# A nanobody against a nucleotidyl transferase domain

A tyrosine on one helix of the target gathers much of the binder's CDR2 around it, with phenylalanines on one side and an acidic patch on neighbouring strands. The target is a polymerase nucleotidyl transferase domain-containing protein from Actinomycetes, and the binder is a 123-residue nanobody.

Target sequence: MHEVVESKRHEVELLCRELSVRRLDVFGSAVGDAFDAESSDLDVLVEFGEAAGVDYFDHYFSLKEGLERIFGRSVDVVTVSSIKNPYFKKDVMRTREALYAA

Starting nanobody: QLQLVESGGGLVQPGGSLRLSCEASGFPVSRNDMGWYRQAPGKQRELVAFINRYGLILYADSVKGRFTISRDNAKNTVYLQMNSLRPEDTAIYYCAKFLRIKGPGGLPKYLYWGKGTPVTVSS

Here is the predicted structure of the unmutated complex.
């Protein structure tokens, strides 16, 4: 996990607790040597909690915008259920590293 | 140079269906977050359907189960299939492109959208 991402772990933890996130992982370039601190987007895999009445529409955008504020870059948010391409899903699951777990 | 052109709106009876199209120019829909907003008379624009670049899809509760967003990357087009239409779905529908932040100090966060396509649901 790149230091730019690791250095923000505490801020991510606060955001994830506020939004009832169960788990947040980084994947893609942020896990390997390909991450460029000046230009790379951040890719995250999220699992929201099972709280009744949670509006995932609003929580998605609150999480995305909160992470973009924390990292100063675009953040792409996906869920396991949203990944349709099996090759992409396999790669995401192989490379993910936990940033937050409830 | 960016352009979004909506089409497919019209007059339809309650329970009917319409398919809206949004043809994009100047950027690939497959690499961008896209959505459909609507604005009814006297109301604020609201996001009703969203698809991110990885294919994650979200709907507002008011349209979930009735509307379907999709995209055709070869035609560079985003669709909104609207089924079981109700009078409260009457609005101008806008296709939108979400902006991306390009590193520290990136572009301002806001949307590009077209001129919209009107949808009227009435007897």
């Amino acid at each position: 996990m790149h230091e730019v991402v690791e250095s923000k772990r505490h801020e991510v933890e606060l955001l994830c607790r506020e939004l009832s996130v169960r788990r947040l992982d980084v994947f893609g370039s942020a896990v390997g040597d390909a991450f460029d601190a000046e230009s790379s987007d951040l890719d995250v895999l999220v699992e929201f909690g099972e709280a009744a009445g949670v509006d995932y529409f609003d929580h998605y955008f609150s999480l995305k915008e909160g992470l973009e504020r924390i990292f100063g870059r675009s953040v792409d948010v996906v869920t396991v259920s949203s990944i349709k391409n099996p090759y992409f899903k396999k790669d995401v699951m192989r490379t993910r590293e936990a940033l937050y777990a409830a | 140079q960016l352009q979004l052109v909506e089409s497919g709106g019209g007059l339809v009876q309650p329970g009917g269906s319409l398919r809206l199209s949004c043809e994009a120019s100047g950027f690939p829909v497959s690499r961008n977050d896209m959505g459909w907003y609507r604005q009814a008379p006297g109301k604020q624009r609201e996001l009703v359907a969203f698809i991110n670049r990885y294919g994650l899809i979200l709907y507002a509760d008011s349209v979930k189960g009735r509307f379907t967003i999709s995209r055709d990357n070869a035609k560079n087009t985003v669709y909104l299939q609207m089924n079981s239409l109700r009078p409260e779905d009457t609005a101008i529908y806008y296709c939108a492109k979400f902006l991306r932040i390009k590193g520290p100090g990136g572009l301002p966060k806001y949307l590009y959208w077209g001129k919209g396509t009107p949808v009227t649901v009435s007897s």

Numbering is sequential along each chain, not an antibody scheme, making that tyrosine the target's Tyr60. All mutations are in the binder. Every structure and effect on binding here comes from computation, not experiment.

## Candidate 1

Compared with the starting design, Tyr54→Trp, Leu58→Val, Tyr59→Glu and Arg100→Lys produce far looser predicted binding. Originally, CDR2's Tyr54 hydrogen-bonds to target Asp43, Leu58 rests on target Phe57 and Tyr60, and CDR3's Arg100 pairs with target Asp41 and Asp76. The mutant cannot be placed reliably, leaving the cause unresolved.

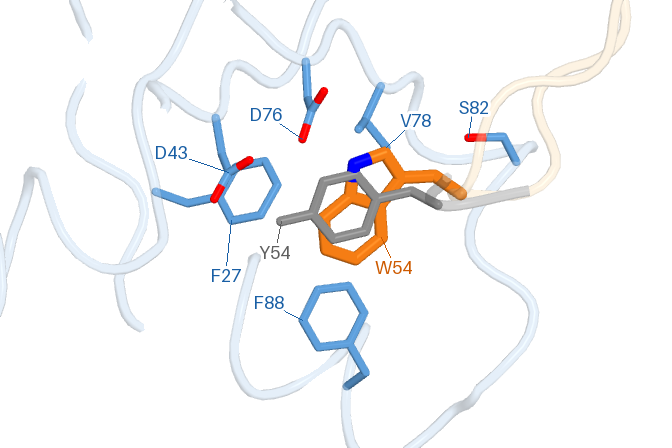
Tyr54→Trp, with the old side chain gray, the new one orange, and target residues including Asp43, Asp76 and Phe88 blue. In every panel, a dashed line is a polar contact in that particular model; the text goes by what most predictions agree on, which may be fewer bonds.

## Candidate 2

If the binder takes on Arg53→Thr, Tyr54→His, Gly55→Tyr and Leu58→Asp, its engagement will likely be severely impaired. No dependable complex emerges. These CDR2 mutations remove the arginine paired with target Asp76 and put a charge where leucine meets aromatic rings, both plausible costs.

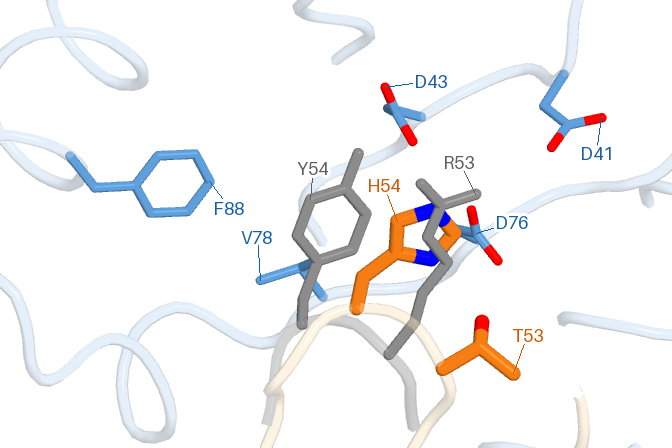
Tyr54→His and Arg53→Thr beside target Asp41, Asp43 and Asp76.

## Candidate 3

Predicted binding with Tyr110→Lys improves, and this design becomes the current lead. Neither side chain at this CDR3 position touches the target consistently, so the contacts do not explain the gain.

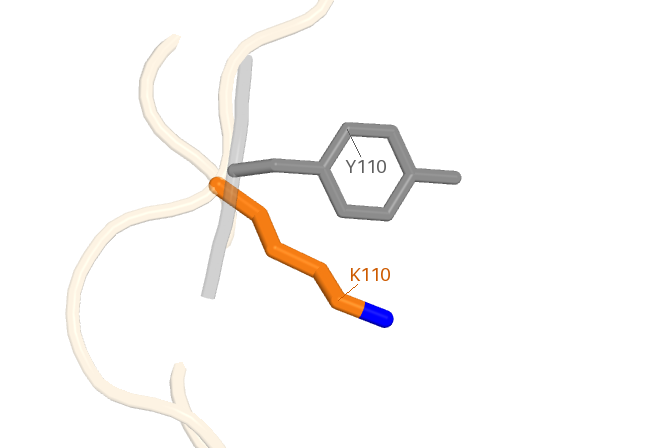
Tyr110→Lys, with no target residue near enough to draw.

## Candidate 4

Asn52→Tyr with Arg53→Tyr leaves the modelled hold far looser than the current lead's. In CDR2, Asn52 hydrogen-bonds to target Tyr60 and the Val77 backbone, while Arg53 pairs with target Asp41 and Asp76. Bulky, neutral rings probably cannot reproduce this polar fit, and the mutant has no convincing placement.

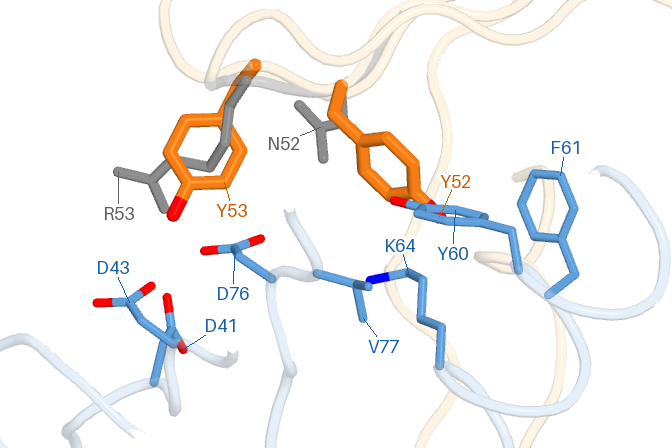
Asn52→Tyr and Arg53→Tyr laid onto the earlier pose, near target Tyr60, Asp76 and Val77.

## Candidate 5

Against the current lead, Leu56→Met produces looser predicted binding. This CDR2 leucine lies against target Tyr60, Val78 and Ser82. Methionine keeps those partners and adds Thr79, so lost contact is not the explanation; the more flexible chain may cost more to hold in place.

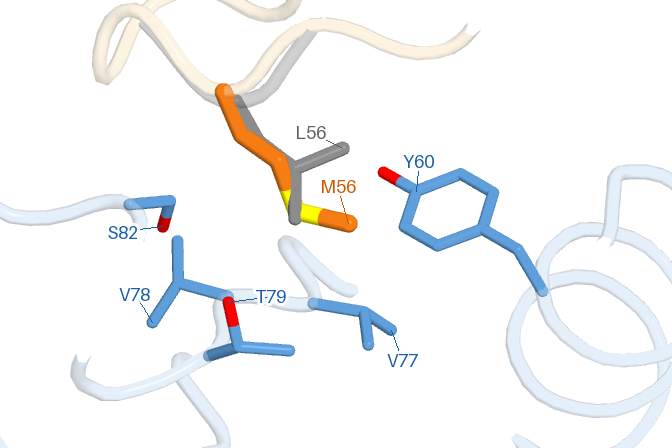
Leu56→Met among target Tyr60, Val78, Thr79 and Ser82.

## Candidate 6

With Tyr54→Arg, Gly55→Asn, Leu58→Val and Phe98→Leu, engagement will likely be impaired. Arg54 forms salt bridges to target Asp43 and Asp76 but lacks tyrosine's contact with target Phe88. In CDR3, Leu98 gives up target Phe61. The new charge pairs may not repay the lost aromatic packing, though no mutation is isolated.

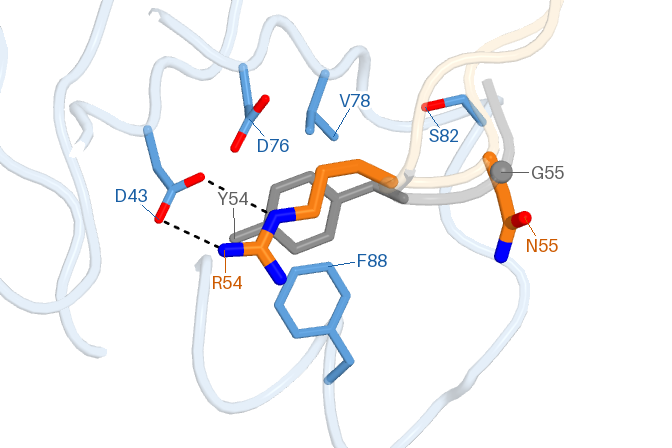
Tyr54→Arg and Gly55→Asn near target Asp43, Asp76, Ser82 and Phe88.

## Candidate 7

Computed binding with Tyr54→Trp and Leu58→Phe worsens sharply. Both enlarge CDR2 side chains already seated on the target, the first against Val78 and Phe88, the second against Phe57 and Tyr60. Crowding is plausible, but there is no trustworthy pose to confirm it.

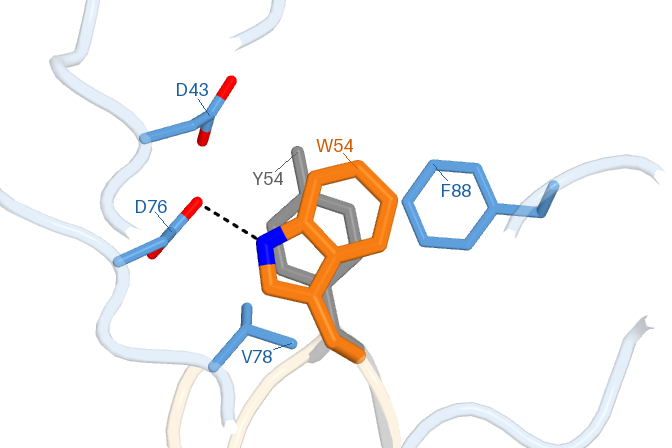
Tyr54→Trp beside target Asp43, Asp76, Val78 and Phe88.

## Candidate 8

Leu56→Val with Phe98→Trp leaves the predicted hold about as it was, and neither is kept. Val56 retains leucine's partners, while Trp98 only grazes target Phe61 and Lys64. Binder Leu58 now reaches target Phe61 and binder Tyr54 reaches target Phe27, perhaps compensating.

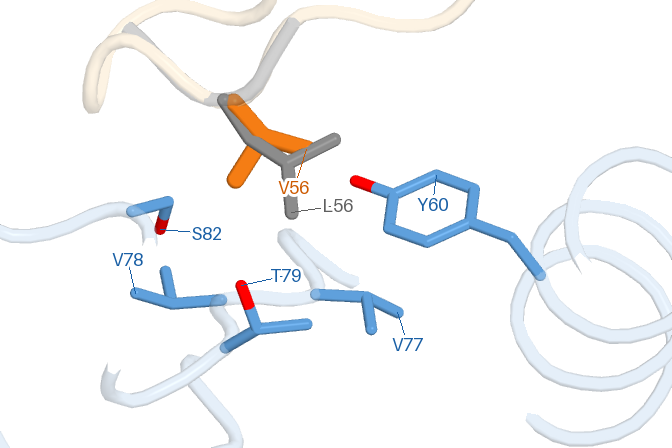
Leu56→Val against target Tyr60, Val78 and Ser82.

## Candidate 9

Asp33→Glu, Asn52→Trp, Ile101→Asp and Pro104→Tyr produce far looser modelled binding than the current lead. There, CDR1's Asp33 pairs with target Lys64 and CDR3's Ile101 leans on target Glu68 and Arg73. The mutant's position is uncertain; an acid facing target Glu68, or a large ring replacing the hydrogen-bonding Asn52, could contribute.

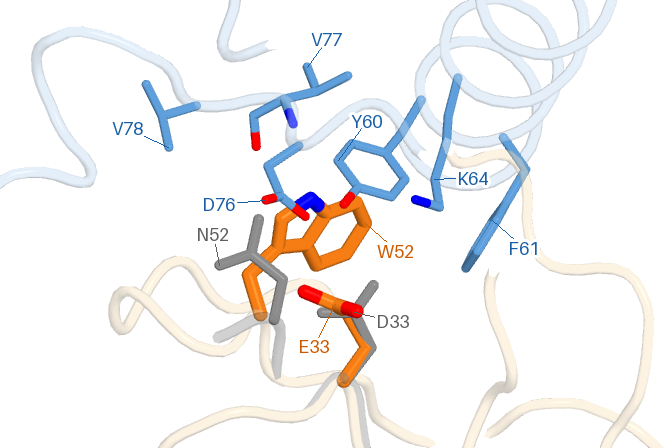
Asn52→Trp and Asp33→Glu laid onto the earlier pose, near target Tyr60, Lys64 and Asp76.

## Candidate 10

If the binder takes on Tyr54→Lys, Phe98→Val, Ile101→Thr and Pro104→Thr, engagement will likely be preserved. Lys54 forms a salt bridge with target Asp43, but the pose shifts, the mutated CDR3 residues lose most contact, and binder Asp33 parts from target Lys64. The contacts do not readily explain the even result. The current lead stays.

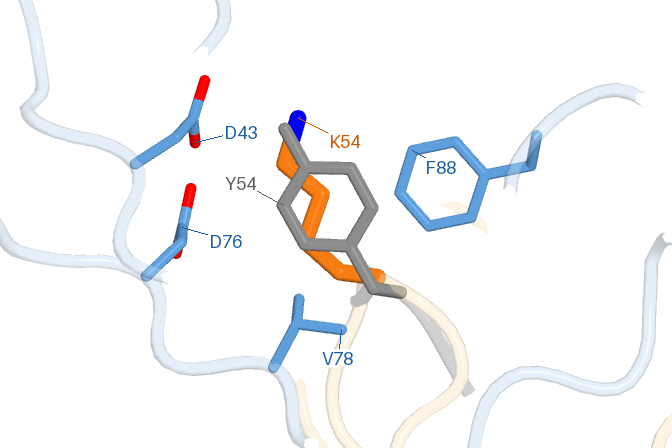
Tyr54→Lys with target Asp43, Asp76, Val78 and Phe88.

## Candidate 11

Predicted binding with Leu58→Val and Lys109→Gly improves, and both join Lys110 in the current lead. Though smaller, Val58 adds target Tyr56 and Phe61 to Phe57 and Tyr60, suggesting a closer seat on the aromatic helix. Meanwhile, position 109 loses its salt bridge to target Glu65, and binder Phe98 leaves target Phe61. Neither mutation can be credited alone.

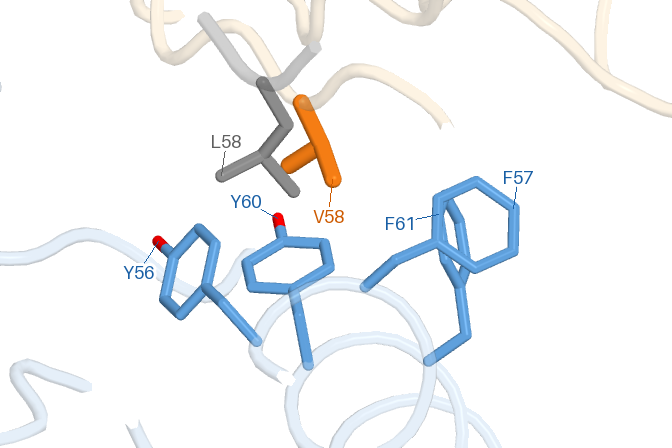
Leu58→Val against target Tyr56, Phe57, Tyr60 and Phe61.

## Candidate 12

Leu56→Lys with Arg100→Asn leaves the computed hold far looser. No reliable pose results. The likely costs are a charge facing target Tyr60 and Val78 and the loss of arginine's salt bridges to target Asp41 and Asp76.

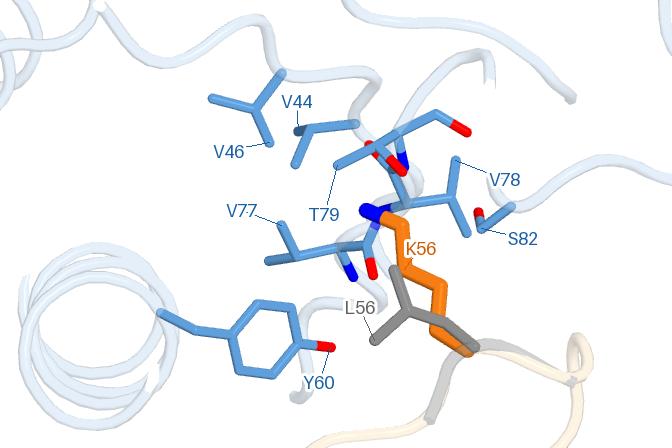
Leu56→Lys laid onto the earlier pose, near target Tyr60, Val78 and Ser82.

## Candidate 13

Compared with the current lead, Arg100→Gly and Pro104→Ala produce much looser predicted binding. Glycine cannot pair with the target's aspartates, and alanine replaces a proline resting on target Glu38. Both may also make CDR3 more mobile, though the complex is too uncertain to inspect.

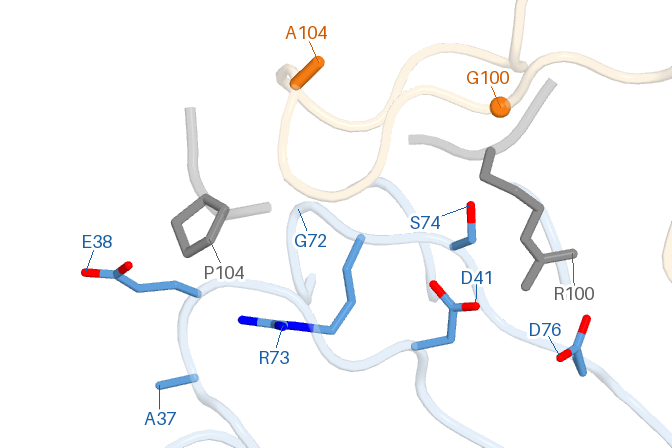
Arg100→Gly and Pro104→Ala laid onto the earlier pose, near target Glu38, Asp41 and Asp76.

## Candidate 14

With Phe98→Trp, Leu99→Glu, Gly109→Arg and Lys110→Glu in CDR3, engagement will likely be impaired. Unlike glycine, Arg109 reaches the target, pairing with Glu68 and hydrogen-bonding to Ser74, but also approaching the positive Lys64. The other new residues make no lasting contact. Adding glutamates opposite a largely acidic site may be unfavorable even at a distance.

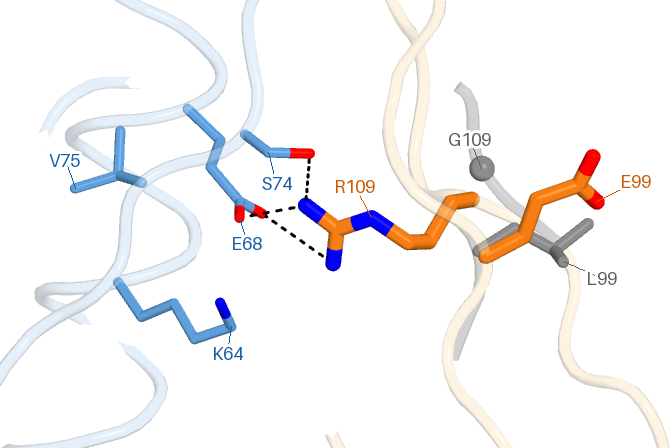
Gly109→Arg and Leu99→Glu near target Lys64, Glu68 and Ser74.

## Candidate 15

Modelled binding with Pro28→Thr, Tyr54→Arg, Ile57→Ala and Gly105→Glu worsens. Of these positions, only 54 steadily touches the target. Arginine again pairs with target Asp43 and Asp76 but gives up Phe27 and Phe88, and binder Val58 loses target Phe61. Reduced aromatic packing is a possible cause.

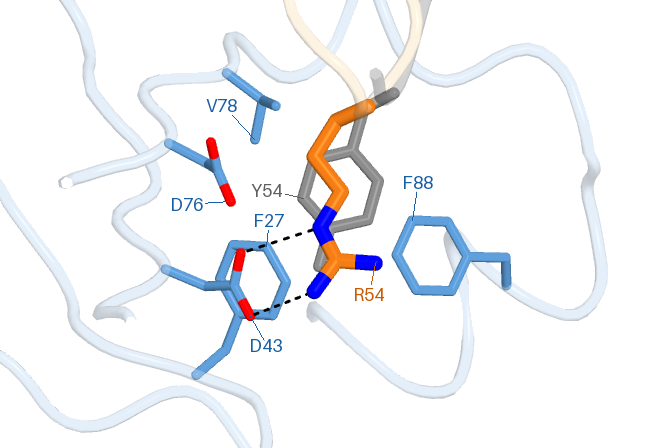
Tyr54→Arg among target Phe27, Asp43, Asp76 and Phe88.

## Candidate 16

Leu56→Val alone leaves the expected hold essentially as it was, and the current lead stays. Valine meets target Tyr60, Val78 and Ser82 just as leucine does, so the extra carbon seems dispensable.

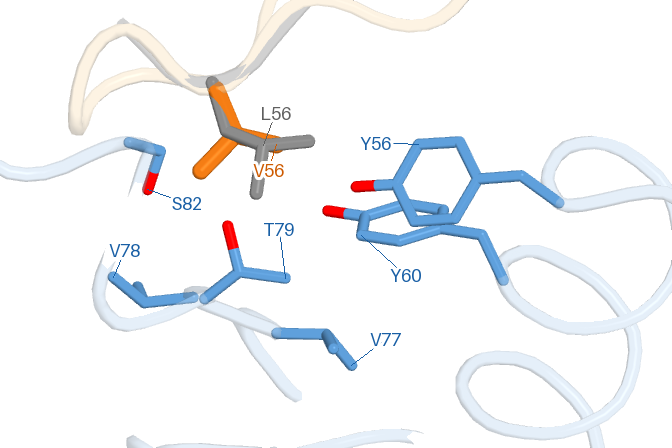
Leu56→Val beside target Tyr60, Val78 and Ser82.

## Candidate 17

Against the current lead, Leu56→Trp and Pro104→Lys produce far looser predicted binding. Tryptophan may be too large for leucine's place beside target Tyr60 and Val78, and losing proline may reshape CDR3 near target Glu38. Without a credible pose, both remain conjecture.

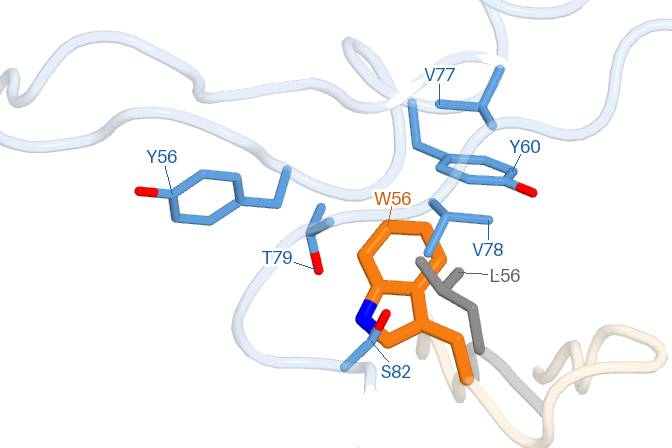
Leu56→Trp near target Tyr56, Tyr60 and Val78.

## Candidate 18

If the binder takes on Leu56→Val, Arg100→Lys, Ile101→Val and Lys102→Arg, engagement will likely be enhanced, and all four are kept. Val101 gains contact with target Gly72 and a backbone-to-backbone hydrogen bond with target Ser74. Binder Gly103 bonds similarly to target Gly72, which Arg102 merely brushes. Lys100 pairs with target Asp41 but no longer Asp76, and binder Arg53 loses its salt bridges. Better backbone pairing may outweigh those losses, though the credit belongs to the set.

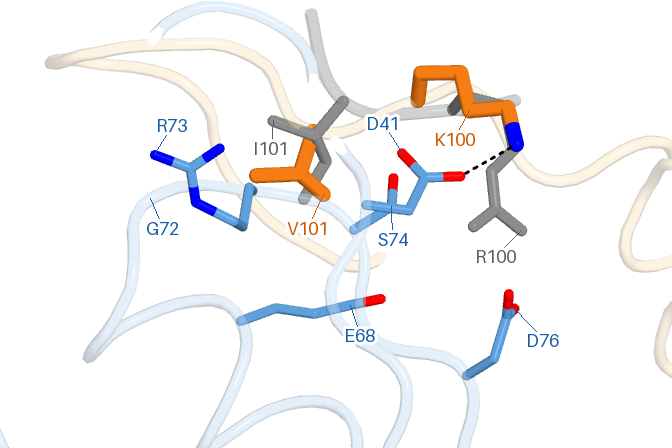
Ile101→Val and Arg100→Lys with target Asp41, Gly72, Ser74 and Asp76.

## The final design

Candidate 18 is the best overall, with a confidently modelled interface and far better predicted binding than the start. It carries Leu56→Val, Leu58→Val, Arg100→Lys, Ile101→Val, Lys102→Arg, Lys109→Gly and Tyr110→Lys.

Final sequence: QLQLVESGGGLVQPGGSLRLSCEASGFPVSRNDMGWYRQAPGKQRELVAFINRYGVIVYADSVKGRFTISRDNAKNTVYLQMNSLRPEDTAIYYCAKFLKVRGPGGLPGKLYWGKGTPVTVSS

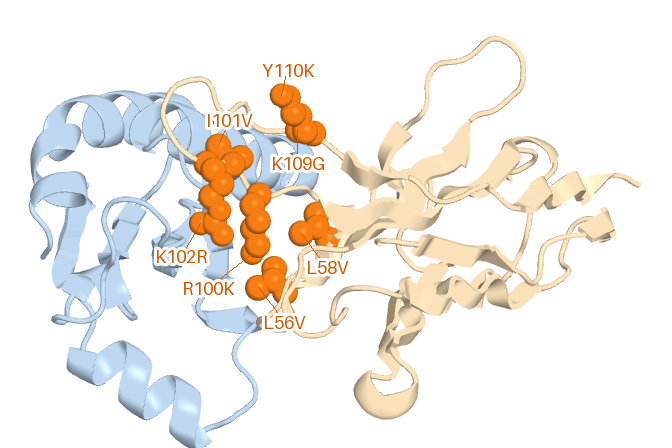
The final complex, with the target pale blue, the binder pale orange and side chains that differ from the start as orange spheres.

## What this target wants

The predictions favor compact hydrophobic side chains against the target's aromatic helix. Binder position 56 takes leucine or valine equally well, while methionine does worse. The best design has valine at 58, although that mutation also appears in losing sets. Binder Leu47 and Phe50, never varied, help cover this surface.

At the strands, the models favor keeping binder Asn52 for its hydrogen bonds and Tyr54 for combining a bond to target Asp43 with aromatic packing. Lysine at 54 is tolerated in one set, whereas sets with arginine, histidine or tryptophan there lose.

In CDR3, the favored arrangement is a positive residue at 100 facing target Asp41, a branched hydrophobic residue at 101, and backbone pairing with the target's Gly72–Ser74 loop. Lysine is preferred to tyrosine at binder position 110, for reasons the contacts do not show.

The predictions argue against large rings at binder positions 52, 56 and 58, charges at 56 or 58, and a neutral residue at 100, though these warnings all come from combined mutations. Extra salt bridges alone are a poor guide to better predicted binding.